Redesigning an antibody against a ribonuclease P protein

The target was the protein component of ribonuclease P from Katanobacteria, possibly a single domain of it, and the binder was an antibody Fv.

Target: MLPRQYRLTDDYDYRRVRRLGKIYQTPFFIISFAPSKDPKSIRFGFIVSKKIDKRAVIRNRVTRLMREMVSLSINNIPLGFDFVFIAKARMLNADLSLIKSAFSSFLTSFR

Starting design: VH: QVQLKESGPGILQPSQTLSLTCSFSGFPNSYYIMFVSWIRQPSGKGLEWLAHIDLGNKKYYNPSLKSRLKISKDTSNNQVFLKITSVDTADTATYYCVQTFYGYWGQGTSVTVSS VL: DIVLTQSPGSLAVSLGQRATISCRASESLYGLDFSYLHWYQQKPGQPPKLLIYRDDFRASGIPDRFSGSGSRTDFTLTINPVEADDVATYYCQQDKKNLWTFGAGTKLEIK

The predicted pose of the binder on its target:
Amino acid sequence: MLPRQYRLTDDYDYRRVRRLGKIYQTPFFIISFAPSKDPKSIRFGFIVSKKIDKRAVIRNRVTRLMREMVSLSINNIPLGFDFVFIAKARMLNADLSLIKSAFSSFLTSFR
Amino acid sequence: QVQLKESGPGILQPSQTLSLTCSFSGFPNSYYIMFVSWIRQPSGKGLEWLAHIDLGNKKYYNPSLKSRLKISKDTSNNQVFLKITSVDTADTATYYCVQTFYGYWGQGTSVTVSS
Amino acid sequence: DIVLTQSPGSLAVSLGQRATISCRASESLYGLDFSYLHWYQQKPGQPPKLLIYRDDFRASGIPDRFSGSGSRTDFTLTINPVEADDVATYYCQQDKKNLWTFGAGTKLEIK
């Protein structure tokens, strides 16, 4: 479970990260990321559009899957950034192992 | 608090290699040096982009100067480097490094290639 | 290479009036939901300073009298009202293909 301190909570921060951030593509989601104002923080936002699936139960499941991916990887994520994950259609059929592997590839590019 | 500082030779002769260093201080972490451009400006003239280093150590060069340029970084020392080979008087300019998140610029370093 | 053509090369504007600077790109700068077009201000003896990022987003600390507009290939920086502190050279810059180019610059003077 991703604690509240790791959550992007307002529309301004979502827009800032989406518009000013760098973009990394994976088969399952897009990662937009930008420096945080607090160098000791990391925060995460998740977007699952109704274009992915009209059913809220399904969209909530996709969101939970991405949150679990981040939670399991938290100690490997560089501090001082805000991240927004934007789901792609392939998330509907993805499992945690696949998306965690895609996320690990992204994290390696910071090194 | 946050600073980028360029350093270079000041003056050099034609055919030599220009070596420039961009040093980062006061940044909250070393990830800031992953996104750096080099830009130059001859006195009284416009801005010319030279090179960029990005995520995953990916490097980009101005196509008209590409054969003479090499960008690199040292994350341990929070430094980014630019080399320009076979300099000529046309390389006389102020050289800037830029952290490309939010557009932080150094103050610039003057380089003169004397004839 | 994407060429940026700025016009005019210089202009003189009375205090309190509107200044308009154009930048035309040789190909579309439109991406996801923004254009890869930025505006900088450079005062004599100083490095350039970011004014407008990604089309029309004002950088931190930039007053409302600076605005960006345009689409795809045709972009405008507007300064309204012009103040004495605005005497500078203004550059447009693009980074769409991760290859930067700058316009030639526009010098703004008070008449």
């Amino acid at each position: 479970m991703l604690p509240r301190q790791y959550r992007l909570t307002d529309d301004y921060d979502y827009r800032r990260v989406r518009r000013l951030g760098k973009i990394y593509q994976t088969p399952f989601f897009i990662i937009s990321f930008a420096p945080s104002k607090d160098p000791k923080s990391i925060r995460f936002g998740f977007i699952v559009s109704k274009k992915i699936d009209k059913r809220a139960v399904i969209r909530n499941r996709v969101t939970r899957l991405m949150r679990e991916m981040v939670s399991l990887s938290i100690n490997n994520i560089p501090l001082g950034f805000d991240f927004v994950f934007i789901a792609k259609a392939r998330m509907l059929n993805a499992d945690l192992s696949l998306i965690k592997s895609a996320f690990s590839s992204f994290l390696t590019s910071f090194r | 608090q946050v600073q980028l500082k360029e350093s270079g030779p000041g003056i050099l002769q034609p055919s030599q290699t220009l070596s420039l260093t961009c040093s980062f201080s006061g940044f909250p972490n070393s990830y800031y040096i992953m996104f750096v451009s080099w830009i130059r400006q001859p006195s009284g003239k416009g801005l010319e982009w030279l090179a960029h280093i990005d995520l995953g150590n990916k490097k980009y060069y101005n196509p008209s100067l590409k054969s003479r340029l090499k960008i690199s970084k040292d994350t341990s020392n929070n430094q980014v480097f630019l080399k320009i080979t076979s300099v000529d008087t046309a390389d006389t300019a102020t050289y800037y490094c830029v952290q490309t998140f939010y557009g932080y610029w150094g103050q610039g370093t003057s380089v003169t290639v004397s004839s | 290479d994407i060429v940026l053509t700025q016009s005019p090369g210089s202009l003189a504007v009375s205090l309190g009036q509107r200044a308009t600077i154009s930048c035309r790109a040789s190909e579309s700068l439109y991406g996801l939901d923004f254009s890869y077009l930025h505006w900088y201000q450079q005062k004599p003896g100083q490095p350039p300073k970011l004014l407008i990022y990604r089309d029309d987003f004002r950088a931190s600390g930039i007053p409302d009298r600076f605005s960006g507009s345009g689409s795809r290939t045709d972009f405008t920086l507007t300064i309204n009202p012009v103040e004495a502190d605005d005497v500078a050279t203004y550059y447009c810059q693009q980074d769409k293909k991760n290859l930067w180019t700058f316009g030639a610059g526009t010098k703004l003077e008070i008449k």

Structures and outcomes alike came from computer predictions, not measurements. Numbering runs sequentially along each chain; antibody residues are labelled VH or VL, and the others belong to the target.

In the starting design, VH covered a largely hydrophobic surface formed by the target's Phe33, Pro35, Phe81, Phe106 and Phe110, and VH Asp54 made a salt bridge with Lys22. VL lay against the end of an arginine-rich helix, around Arg19 and Leu20. Each trial was compared with the parent sequence, meaning the best design up to that point.

Trial 1. VH Phe35Glu + Tyr102Ile sent predicted affinity sharply down. VH Phe35 had rested on Lys22 and Phe33, while VH Tyr102 lay against Pro35 and hydrogen-bonded to its backbone. The variant could not be placed reliably on the target. Losing two aromatic rings may have cost too much packing, though their effects could not be separated.

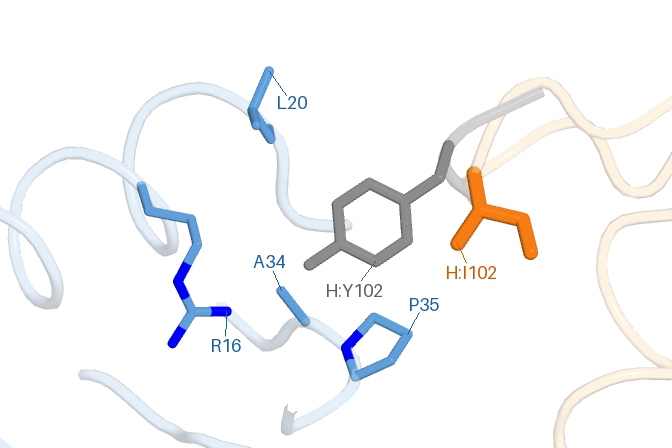
VH Tyr102Ile, laid onto the parent's pose near Arg16, Leu20 and Pro35, with the old side chain in gray, the new in orange and target residues in blue. Each close-up shows one of several predicted models, with close polar atoms joined by dashes; the text follows the consensus of the predictions, so the two can differ.

Trial 2. VH Leu55Ile + Gly56His had a strongly unfavorable predicted effect on binding. In CDR-H2, VH Leu55 had nestled among Phe33, Phe106, Ser109 and Phe110, and VH Gly56 had made a backbone-to-backbone hydrogen bond with Ser109. No convincing complex emerged. Isoleucine branches closer to the backbone than leucine, and histidine adds bulk where there was none, so either could have disturbed this close fit.

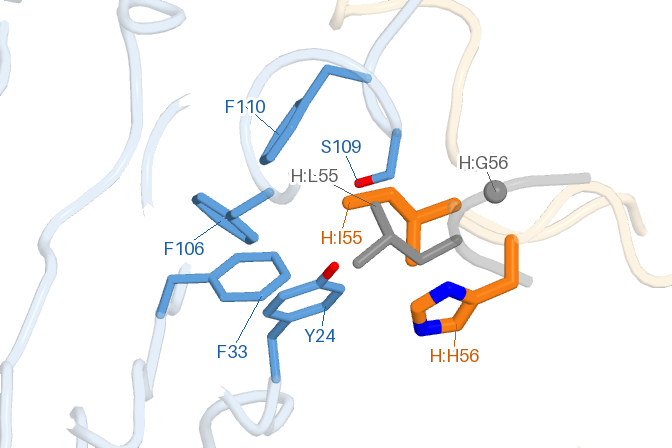
VH Leu55Ile + Gly56His beside Phe33, Phe106, Ser109 and Phe110.

Trial 3. With VH Phe101Thr + VL Phe57Ile, predicted binding deteriorated badly. VH Phe101 had been central, touching Gly21, Lys22, Phe33, Ala34, Pro35 and Phe81, whereas VL Phe57 had covered Leu20. The variant's position was uncertain. A small, polar threonine seems unlikely to fill the central ring's space, although both changes may have contributed.

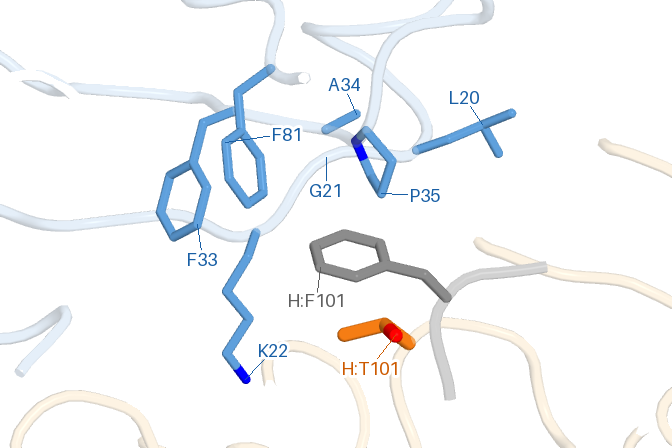
VH Phe101Thr among Lys22, Phe33, Pro35 and Phe81.

Trial 4. VL Arg54Glu alone left computed affinity severely compromised. The arginine had leaned on Arg19 and hydrogen-bonded to the backbone of Arg19 and Gly21; without it, no dependable pose was found. An acid might look attractive beside a basic helix, but glutamate cannot donate hydrogen bonds to backbone carbonyls, which was probably the arginine's job.

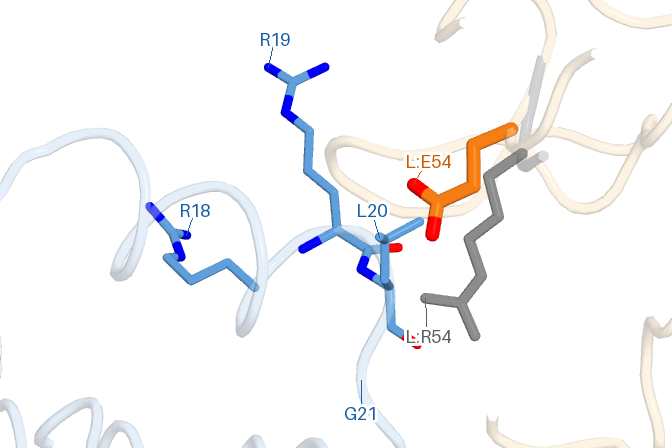
VL Arg54Glu, laid onto the parent's pose near Arg18, Arg19 and Gly21.

Trial 5. VH Pro28Ile + Gly56Ala brought a steep drop in predicted affinity. The contacts at stake were VH Pro28 against Pro39 and the backbone bond between VH Gly56 and Ser109, and the variant found no trustworthy placement. Glycine allows close approaches and backbone angles that even alanine resists, a possible explanation that this pair could not establish.

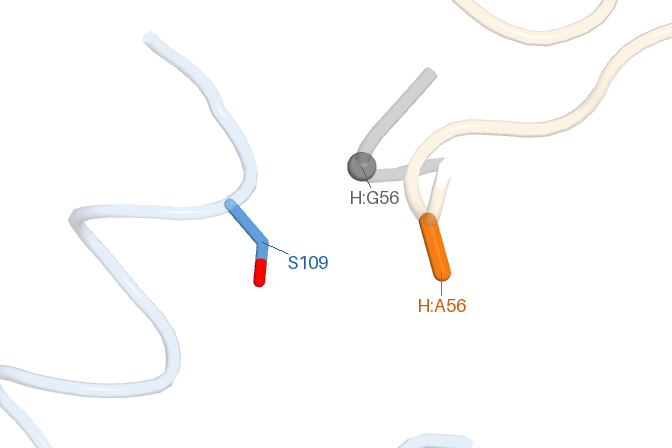
VH Gly56Ala next to Ser109.

Trial 6. The modelled effect of VH Phe101Met + VL Arg54Trp was highly unfavorable, and the complex could not be predicted with confidence. Methionine is hydrophobic but lacks the flat face that VH Phe101 set among Phe33, Pro35 and Phe81. Tryptophan probably could not reproduce the reach of VL Arg54 toward the backbone of Arg19 and Gly21.

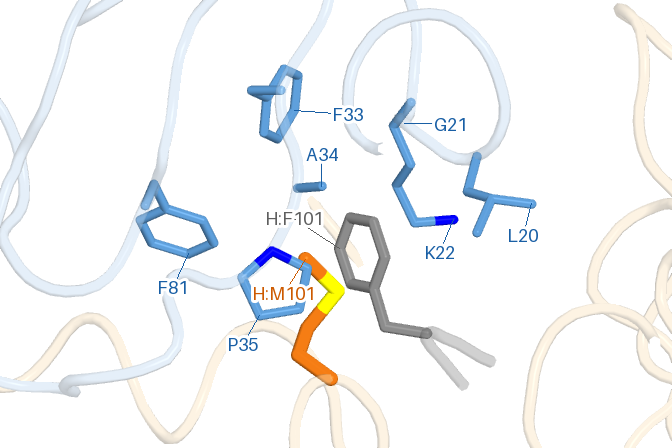
VH Phe101Met among Lys22, Phe33, Pro35 and Phe81.

Trial 7. For VH Tyr32Phe + VL Asp33Lys, binding was predicted to weaken. The ring at VH 32 traded its contact with Pro35 for one with Phe81, and VH Asp54 gained packing against Lys22. VL Asp33 had only grazed Arg18 and Arg19, but lysine put a positive charge near Arg18. Repulsion was a plausible cost, as was the shifted ring.

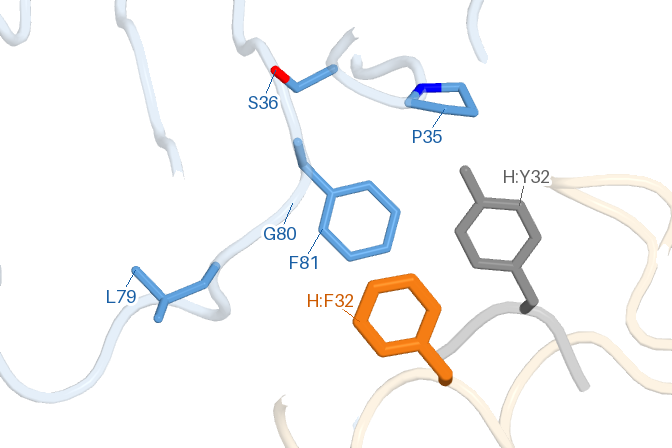
VH Tyr32Phe near Pro35 and Phe81.

Trial 8. VL Ala59Leu improved predicted affinity. Alanine had made no lasting contact, whereas leucine reached Leu20, probably covering more of that hydrophobic side chain. VL Phe57 also gained contact with Arg19. The gain came even though VL Arg54 stopped packing against Arg19 and VH Asp54 lost its salt bridge to Lys22. This variant became the parent sequence.

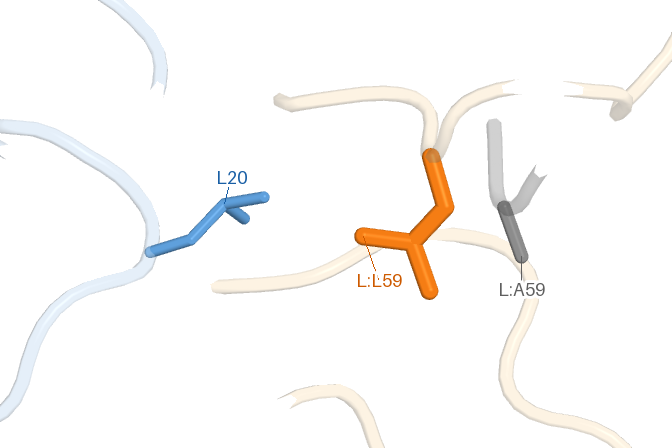
VL Ala59Leu beside Leu20.

Trial 9. VH Phe35Leu + VL Arg54Ile pushed computed affinity far down, leaving no credible pose. Leucine removed the ring that had lain on Lys22 and Phe33, and isoleucine offered no side-chain donor for the backbone of Arg19 and Gly21. Given trial 4, losing the arginine may have been enough.

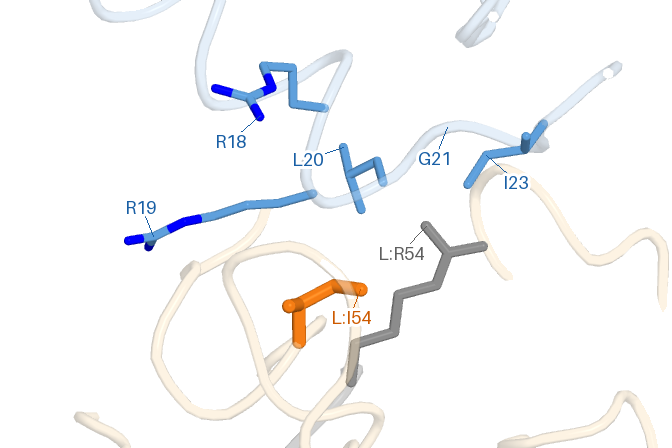
VL Arg54Ile near Arg18, Arg19 and Gly21.

Trial 10. VH Tyr32Asp + Leu55Phe was predicted to be unfavorable for binding. Aspartate at VH 32 gave up the contact with Pro35 and found no steady replacement. Phenylalanine at VH 55 kept Phe33, Phe106 and Ser109 but exchanged Phe110 for Tyr24. The larger residue could apparently be accommodated, but the pair probably packed less well overall.

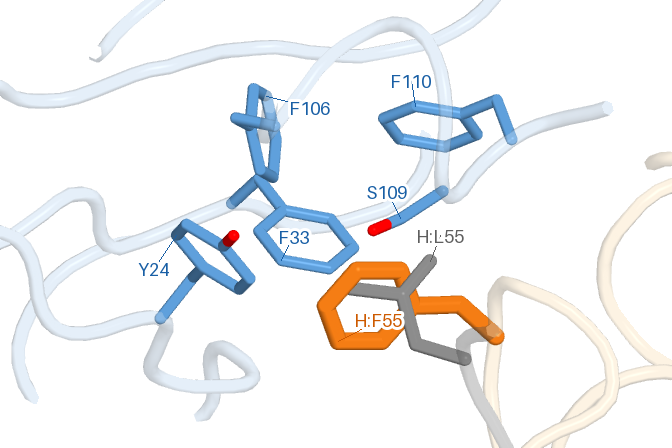
VH Leu55Phe among Tyr24, Phe33, Phe106, Ser109 and Phe110.

Trial 11. With VH Tyr102Asn + VL Phe57Ile, modelled binding deteriorated greatly. Asparagine only brushed Pro35, where tyrosine had packed, while isoleucine retained the contacts with Arg19 and Leu20. VH Asp54 regained its salt bridge, but hydrogen bonds from VH Thr100 to Lys22 and from the VL Arg54 backbone to Arg19 disappeared. The contacts pointed more toward the missing tyrosine, without isolating it.

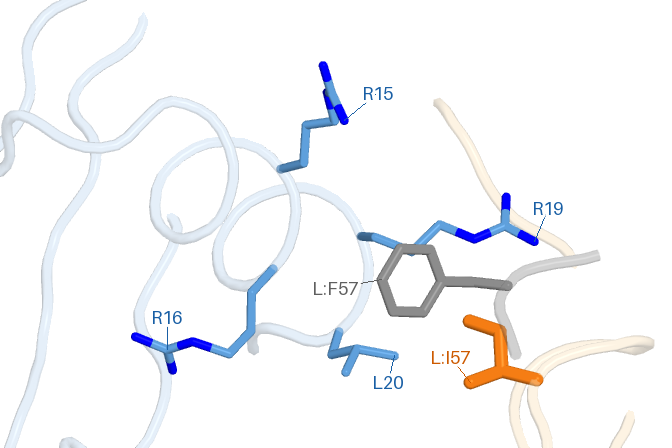
VL Phe57Ile beside Arg15, Arg19 and Leu20.

Trial 12. VL Leu32Met + Arg54Tyr heavily compromised predicted affinity, and the antibody's placement was again unreliable. VL Leu32 had touched Ile23, a contact methionine might plausibly preserve. The likelier problem was VL 54, where tyrosine, like the earlier replacements, lacked arginine's multiple donors for the backbone of Arg19 and Gly21.

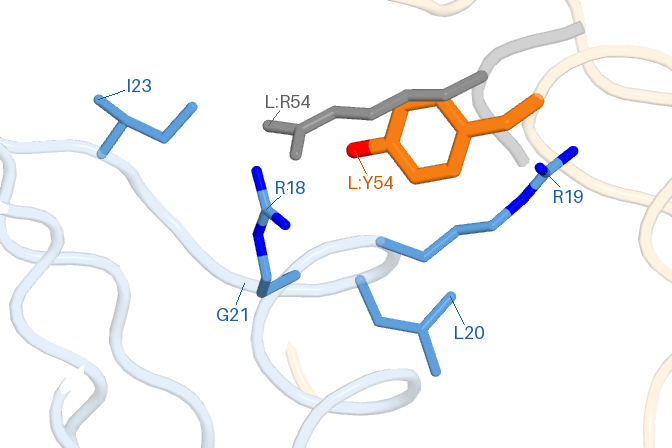
VL Arg54Tyr near Arg19, Gly21 and Ile23.

Trial 13. VH Phe35Tyr + Thr100Glu moved predicted affinity up. Unlike the glutamate and leucine tried at VH 35, tyrosine preserved the ring, and it still lay on Lys22 and Phe33. At VH 100, a hydrogen bond to Lys22 became a salt bridge. That charge pairing was an appealing explanation, though neither change was tested alone. Both entered the parent sequence.

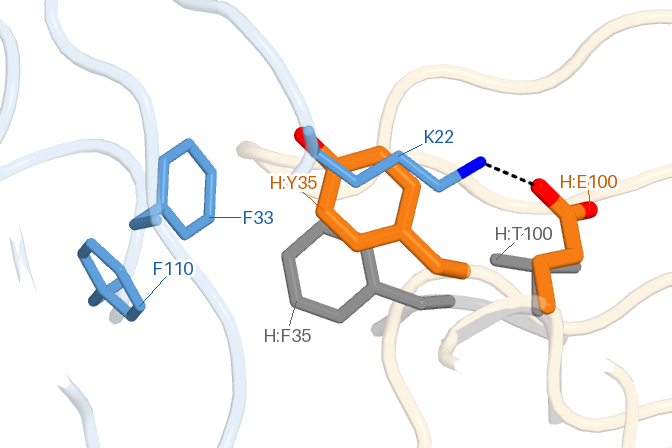
VH Phe35Tyr + Thr100Glu near Lys22, Phe33 and Phe110.

Trial 14. VL Ser35Asn + Phe57Tyr had a favorable predicted effect on binding. Neither residue at VL 35 made steady contact, and tyrosine at VL 57 touched Arg15, Arg19 and Leu20, just as phenylalanine had in the parent. Nearby, VL Phe34 gained Arg19 and VL Leu32 lost Ile23. These contacts did not clearly explain the gain. Both changes were carried forward.

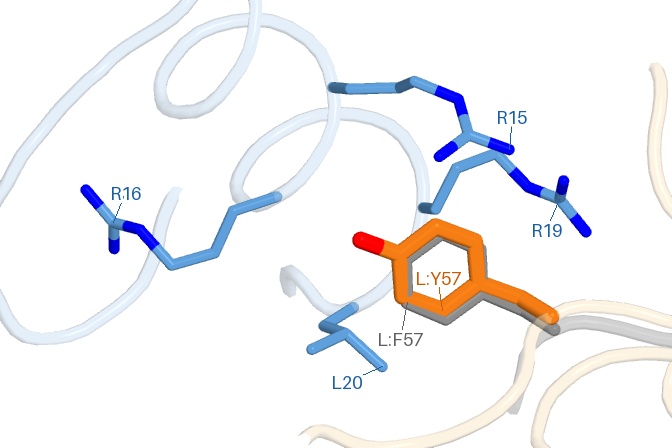
VL Phe57Tyr beside Arg15, Arg19 and Leu20.

Trial 15. With VH Pro28Ile alone, predicted binding stayed about the same, and the parent sequence was retained. Isoleucine lost the contact with Pro39, which apparently mattered little. This suggested that VH Gly56Ala had been the damaging change in trial 5, although the parent differed then.

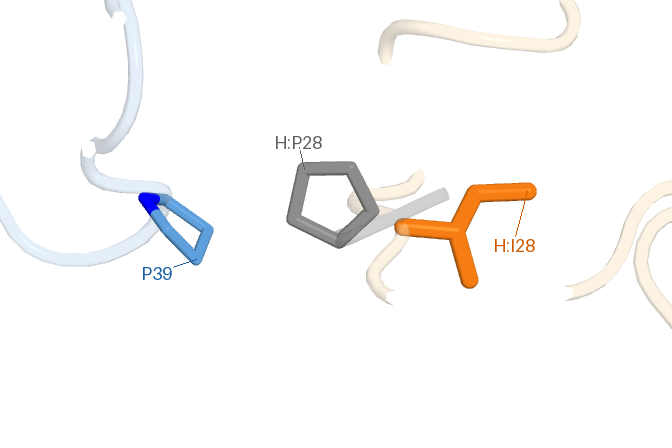
VH Pro28Ile near Pro39.

The best design was the one from trial 14, carrying VH Phe35Tyr + Thr100Glu and VL Ser35Asn + Phe57Tyr + Ala59Leu. Its interface was modelled with confidence, and it was predicted to bind far better than the starting design.

Final design: VH: QVQLKESGPGILQPSQTLSLTCSFSGFPNSYYIMYVSWIRQPSGKGLEWLAHIDLGNKKYYNPSLKSRLKISKDTSNNQVFLKITSVDTADTATYYCVQEFYGYWGQGTSVTVSS VL: DIVLTQSPGSLAVSLGQRATISCRASESLYGLDFNYLHWYQQKPGQPPKLLIYRDDYRLSGIPDRFSGSGSRTDFTLTINPVEADDVATYYCQQDKKNLWTFGAGTKLEIK

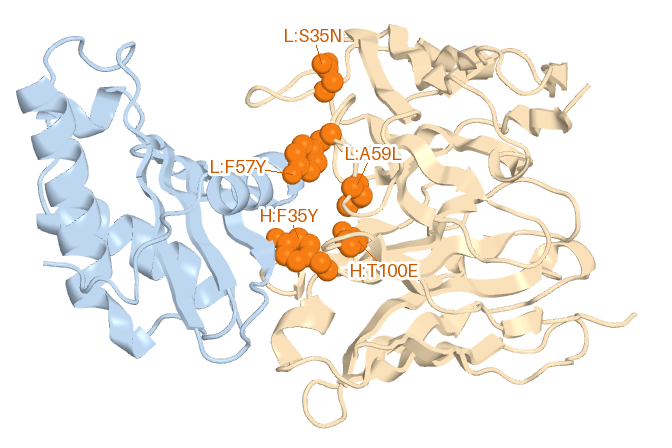
The final complex, with the target in pale blue, the antibody in pale orange and side chains that differ from the start as orange spheres.

On the target's hydrophobic surface, the predictions favored aromatic rings at VH 35, 101 and 102, packed around Phe33 and Pro35, and keeping tyrosine at VH 32. They also favored leucine at VH 55 and glycine at VH 56, close against Phe106, Ser109 and Phe110. Most of this evidence came from paired changes. Along the helix, the clearest preferences were arginine at VL 54, bonding to the target's backbone, and leucine at VL 59, covering Leu20. The best design also set glutamate at VH 100 against Lys22 and tyrosine at VL 57 across Arg15, Arg19 and Leu20.

The predictions argued against removing the central rings, adding a side chain at VH 56 or, more tentatively, placing a positive charge at VL 33 near Arg18. Above all, they favored leaving VL Arg54 in place: even on this basic target, its backbone hydrogen bonds appeared to be worth more than an opposite charge.